# Mutations at the interface of a RecX minibinder

The starting design is an 88-residue helical minibinder modelled against the regulatory protein RecX from Aurantimonadaceae. All structures and binding outcomes here are computed predictions, and none comes from an assay.

Target sequence: MRTRSDKPPKPVSREWLMRAAAHYLERYASSSENLRRVLSRKVLKRALARGEDAGDFSALIEEIVARFEELGFLDDEAYAEARTRSLRRKGLSQRMVQAKLGQKGVPEEAVGKALEKDETTEAEAAARYAQRRRLGPWRSRERMARRDKDIAAMMRAGFAYGLARDTIDGDDATNSGDEPITHND

Starting binder sequence: DRYEDLKQEIEEIIRFNDRLIERLERWLRKKKDKGSTSDEEEAEILRRLLRRLKKTMRRKYMMLKEVSGESEDDPDTFEEVIRIFFGE

In silico complex, binder last:
Amino acid sequence: MRTRSDKPPKPVSREWLMRAAAHYLERYASSSENLRRVLSRKVLKRALARGEDAGDFSALIEEIVARFEELGFLDDEAYAEARTRSLRRKGLSQRMVQAKLGQKGVPEEAVGKALEKDETTEAEAAARYAQRRRLGPWRSRERMARRDKDIAAMMRAGFAYGLARDTIDGDDATNSGDEPITHND
Amino acid sequence: DRYEDLKQEIEEIIRFNDRLIERLERWLRKKKDKGSTSDEEEAEILRRLLRRLKKTMRRKYMMLKEVSGESEDDPDTFEEVIRIFFGE
């Protein structure tokens, strides 16, 4: 079937938006604000194709988002908990988790609650971050020449100076025995 | 490692979607029990959503099974899983 550029688009309607939201949510976990942004883009495209003002549909978009919240399909706290766990396992600092989830529209309070429940310590996250970025003890060459820049990189990622310094100046944490395993080869 | 991180991410997505399916089933059961007549069009949309979520989840469960059984040094499998789970 041809795309809608070859046929007049159907009007913006509650049923169309309900179906669009359902289609998105079957594929993706989402914050309430992110779904609102998705629906707003779809409305903008259709309204422009019909010569209509997309702003006329803002109340309808809010109704659809609120309906999926009421039905339980949107739960920013549950979303924040799952994403926080994933990001912390990857070594993101608490500050970076806050920034990334804020970019996805998650309320600051929900991110804060998720971080309170998270079991990853900041030290564990810092070590994982440095390992994934091959900083400090995980460098294969130029560890001392790059020391100050590596500490700065850790601080830009949201880690406090003392922790960033200790991580970069520390030993390779992947070996818990007496013989370190070097992963930067 | 890369596969272990991916496996854990997939498991989180699956757990989130399982909770969504449970909520939808509870809501549809509760609505049937109350005999509501006000939102039949909405109920039909949500029944279709339930069917599609279950179909999508079967595919996601099957891909998690494949990742769990695959060699960690198989880059084609890794790319396929990324495409399926993250829409790339």

On binder helix 1, E9 and E12 form salt bridges with RecX K90 and R85, while L20 and L24 rest against RecX F73. On helix 2, L46 meets RecX L71, and L49 lies against RecX A22, E26 and F73. Residues belong to the binder unless marked as RecX or target. Each mutant is built on, and compared with, the working design, the best one so far.

## Helices 1 and 2 and the C-terminal end

E12S+L49R is predicted to bind worse. E12 originally pairs with RecX R85, and L49 occupies a partly nonpolar site. The mutant cannot be placed reliably. Loss of the salt bridge or burial of a charge could be responsible.

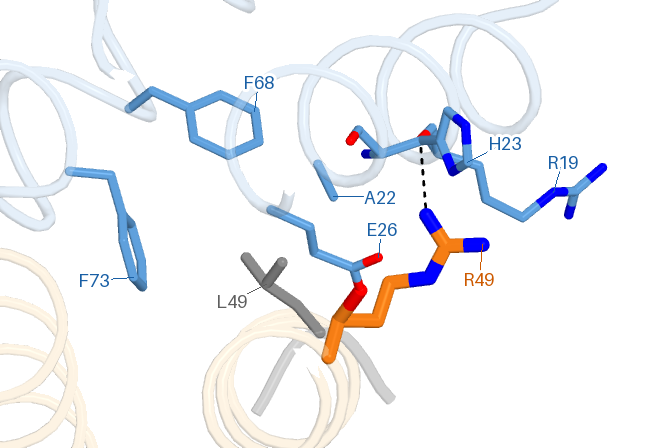
L49R near RecX A22, E26 and F73, with the old side chain gray, the new one orange and target residues blue. Each close-up shows one of several predicted models, with close polar atoms joined by dashes; the discussion ignores those that don't recur across predictions.

Per the model, E12D+I45V probably lowers affinity. Both side chains shorten, which may compromise the reach of E12 to RecX R85 or of I45 to RecX R19. With no dependable bound structure, the cause stays open.

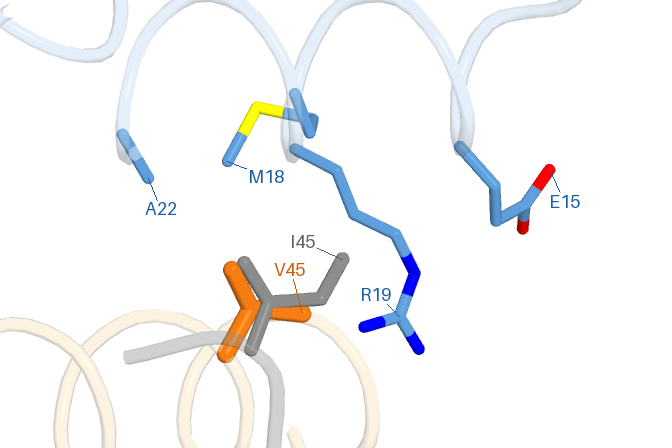
I45V beside RecX E15, M18, R19 and A22.

Under L20Q+I84A, the interface is expected to become much stronger, and this mutant becomes the working design. Q20 keeps leucine's contact with RecX F73 and adds hydrogen bonds to the backbone of RecX G72 and F73, which a hydrocarbon side chain cannot make. A84 grazes RecX Y28, whereas I84 has no lasting contact. Nearby, F85 gains packing and a backbone hydrogen bond with RecX A29, and the F86 backbone bonds to RecX Y79. The smaller alanine may let helix 3 settle closer, but neither mutation is tested alone.

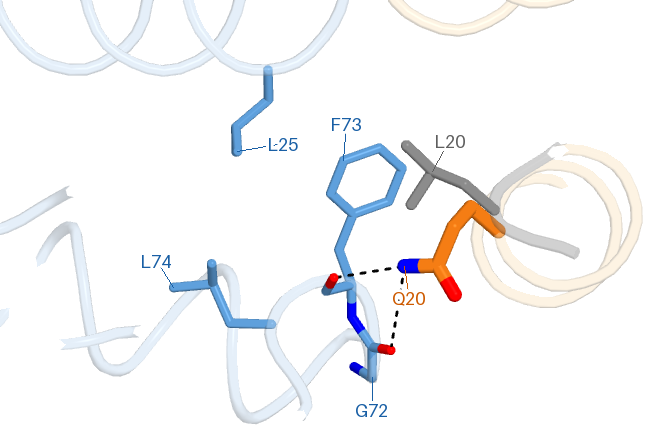
L20Q beside RecX L25, G72, F73 and L74.

For L49R+E88D, the computed call is much worse. L49 contacts RecX A22, E26 and F73, and E88 pairs with RecX R83, but the mutant finds no convincing placement. A second setback involving L49R suggests that arginine suits this site poorly, although the shorter D88 may contribute.

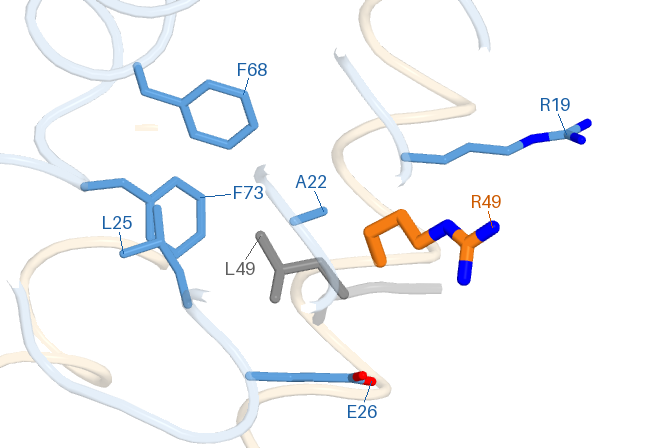
L49R among RecX A22, L25, E26, F68 and F73.

The model indicates that Q20I+R23F probably lowers affinity sharply. Q20 and R23 both hydrogen-bond to the backbone of the target loop at G72, and R23 also pairs with RecX D75. The mutant's position is uncertain, but neither nonpolar side chain could supply those bonds.

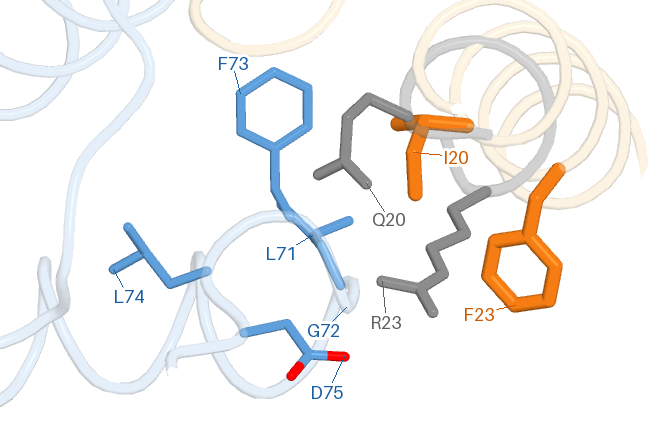
Q20I+R23F laid onto the earlier design's pose, near RecX G72, F73 and D75.

Under L49G, the predicted interface becomes far weaker. Glycine removes the side chain that lies against RecX A22, E26 and F73, and no reliable complex emerges. Together with the arginine mutants, this single mutation points to a need for nonpolar bulk here.

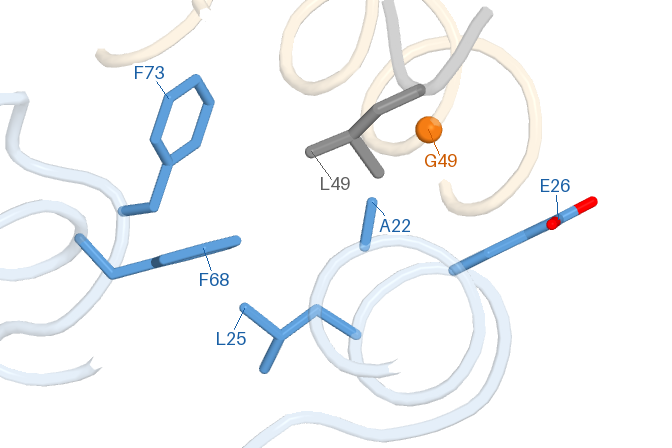
L49G among RecX A22, L25, E26, F68 and F73.

## Contacts around RecX A29, A78 and S86

For R19K, the computed call is no real difference, and R19 stays. Arginine only brushes RecX A78, and lysine makes no persistent contact. Keeping the charge at a peripheral position plausibly disturbs little.

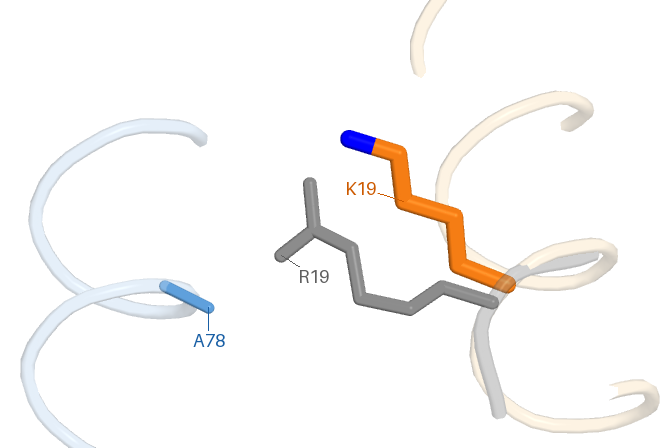
R19K near RecX A78.

Per the model, F85L probably weakens binding greatly. F85 rests on RecX A29 and shares a backbone hydrogen bond with it, whereas the mutant has no well-defined binding mode. Leucine has the same backbone groups, so the ring may be what holds this segment in place.

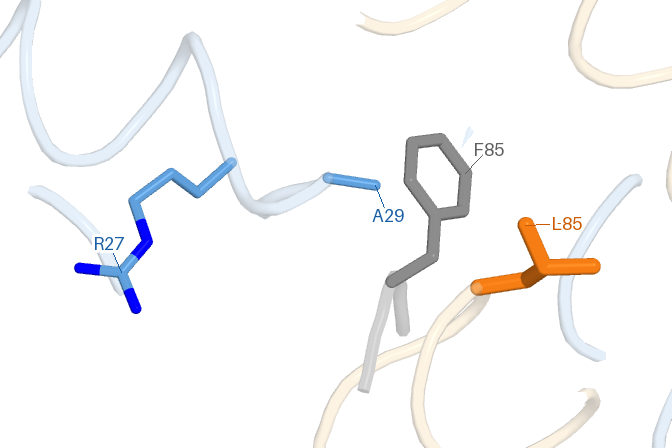
F85L laid onto the earlier design's pose, near RecX R27 and A29.

Under E9Q, the interface is expected to become much weaker. In the working design E9 lies against RecX S86, and the mutant cannot be positioned with confidence. That contact alone does not explain so large an effect. Glutamine is similar in size, so the negative charge near RecX R89 and K90 may be what matters.

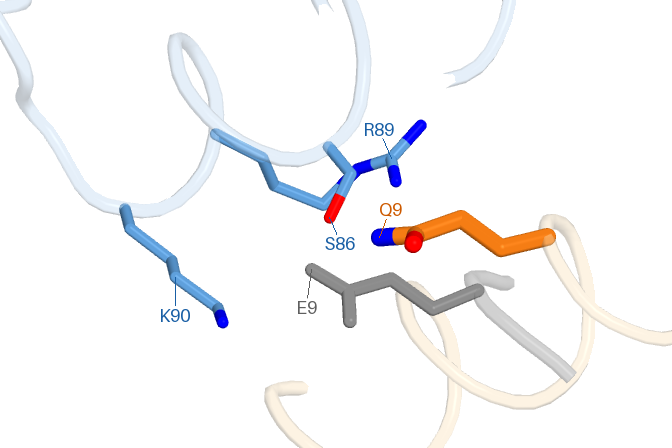
E9Q laid onto the earlier design's pose, near RecX S86, R89 and K90.

For F16L+L46E, the prediction is much worse. F16 covers RecX A29, A78 and A82, and L46 meets RecX F68 and L71. The new contacts are unresolved. Reduced coverage of the alanines and a carboxylate against nonpolar side chains are both plausible costs.

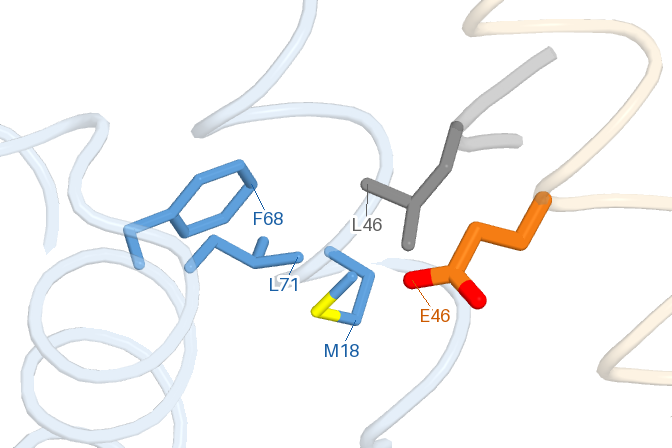
L46E laid onto the earlier design's pose, near RecX M18, F68 and L71.

## The basic patch at RecX R85, R89 and K90

According to the model, E12D probably boosts affinity, and it is carried forward. E12 pairs with RecX R85 and R89, whereas the shorter D12 keeps only the latter. Elsewhere, E79 gains a salt bridge to RecX K90 and R48 no longer sits near the like charge of RecX R19, while Q8 and Q20 each lose a contact. The benefit may therefore come from a wider adjustment. The result also casts suspicion on I45V in the earlier pair, although the background differs.

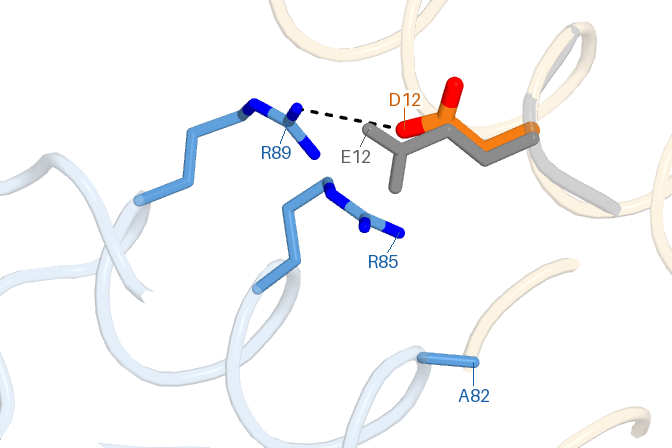
E12D beside RecX A82, R85 and R89.

Under E9W+R52Y, the modelled interface becomes far weaker. W9 leans on RecX K90, giving up glutamate's hydrogen bond to RecX S86 and salt bridge to RecX R89. Y52 still touches RecX E26 but loses arginine's charge pairing. Aromatic packing appears to be a poor substitute at one or both sites.

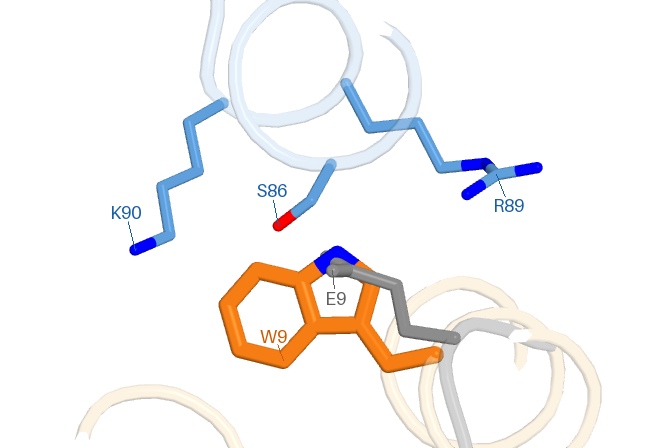
E9W beside RecX S86, R89 and K90.

For Q8E, the computed call is worse. Q8 only skims RecX R89, while E8 forms a salt bridge with it. However, D5 loses contact with that arginine and E79 loses its pairing with RecX K90, so the new bridge may come at the expense of others.

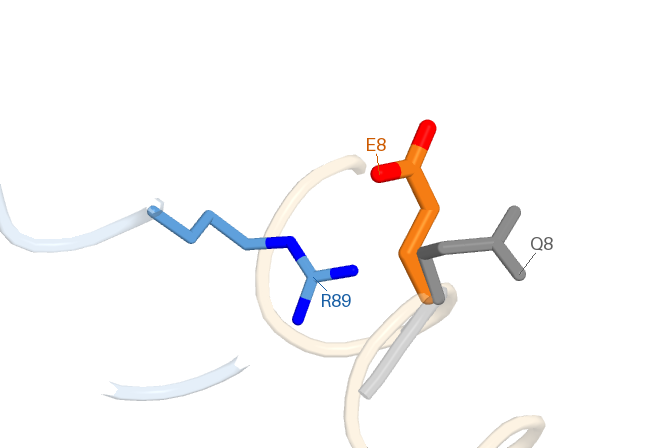
Q8E beside RecX R89.

## Along helix 1 and around RecX F73

Per the model, F16Y+L24S probably raises affinity, and both mutations enter the working design. Y16 retains the ring's contacts with RecX A29, A78 and A82 and also reaches RecX Y79. Where L24 only grazes RecX L71 and F73, S24 hydrogen-bonds to the backbone of the former and rests against the latter. L49 and F86 gain packing, although R23 loses its bond to the target backbone and E79 its salt bridge. Either mutation could account for the gain.

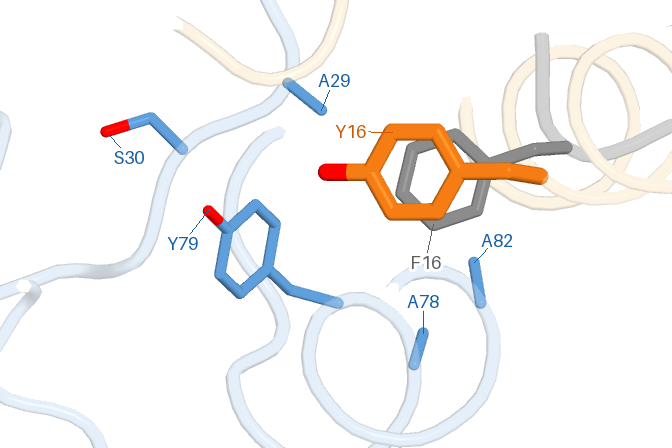
F16Y among RecX A29, A78, Y79 and A82.

Under Q8E on this new background, the predicted interface becomes neither stronger nor weaker, and Q8 stays. Q8 already lies against RecX R89, and E8 adds a salt bridge. Because E9 and D12 already pair with that arginine, another acid may offer little.

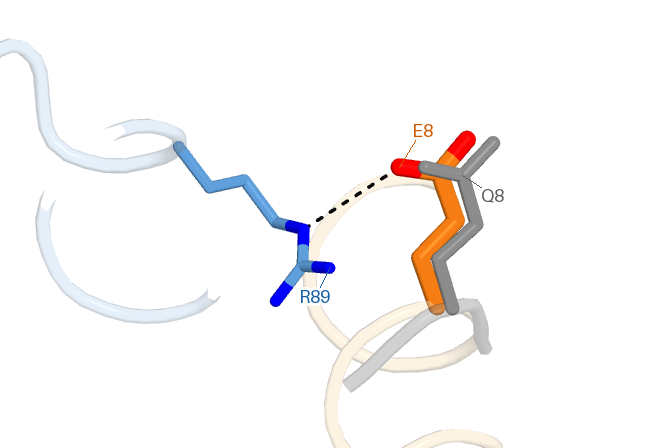
Q8E next to RecX R89.

For N17L+L53I, the prediction is much worse. Neither residue at position 17 contacts the target steadily. I53 keeps leucine's contact with RecX E26 but loses RecX F73, which L50 now touches, and I45 parts from RecX M18 and R19. The β-branched isoleucine may shift helix 2, though an effect of L17 within the binder cannot be excluded.

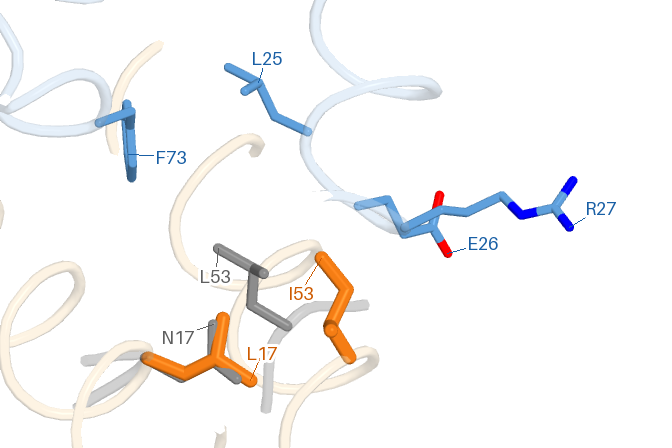
N17L+L53I with RecX L25, E26, R27 and F73.

## The interface as a whole

The best design carries E12D+F16Y+L20Q+L24S+I84A. It is predicted to bind much better than the starting design, and its interface is modelled with confidence.

Final binder sequence: DRYEDLKQEIEDIIRYNDRQIERSERWLRKKKDKGSTSDEEEAEILRRLLRRLKKTMRRKYMMLKEVSGESEDDPDTFEEVIRAFFGE

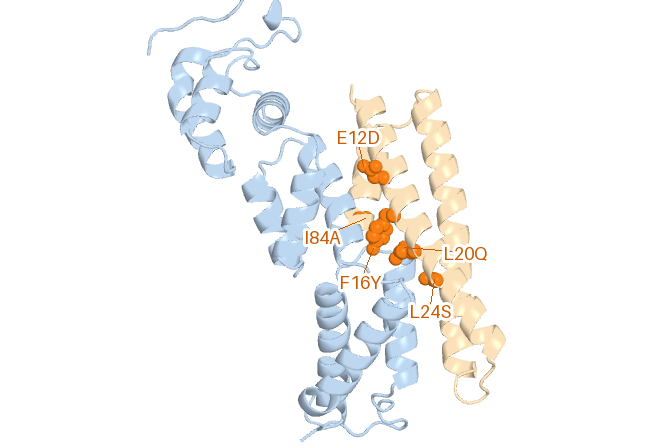
The final complex, with RecX pale blue, the binder pale orange and side chains that differ from the start as orange spheres.

The predictions favor leucines at 46, 49 and 53 over the nonpolar surface around RecX F68, L71 and F73, and aromatic rings at 16, 85 and 86 around RecX A29, with a small neighbor at 84. The exposed backbone of RecX L71 and F73 suits hydrogen-bonding side chains such as S24 and Q20. Acids at 9 and 12 complement RecX R89, with D12 also reaching RecX R85 in the final model, while R23 and R52 pair with RecX D75 and E26.

The predictions disfavor removing the side chain at 49, the ring at 85 or the charge at 9, and an added acid at 8 brings no gain. Paired mutations suggest, less firmly, avoiding charge at 46 and 49, valine at 45, isoleucine at 53, and hydrophobic replacements for the polar contacts at 20, 23 and 52.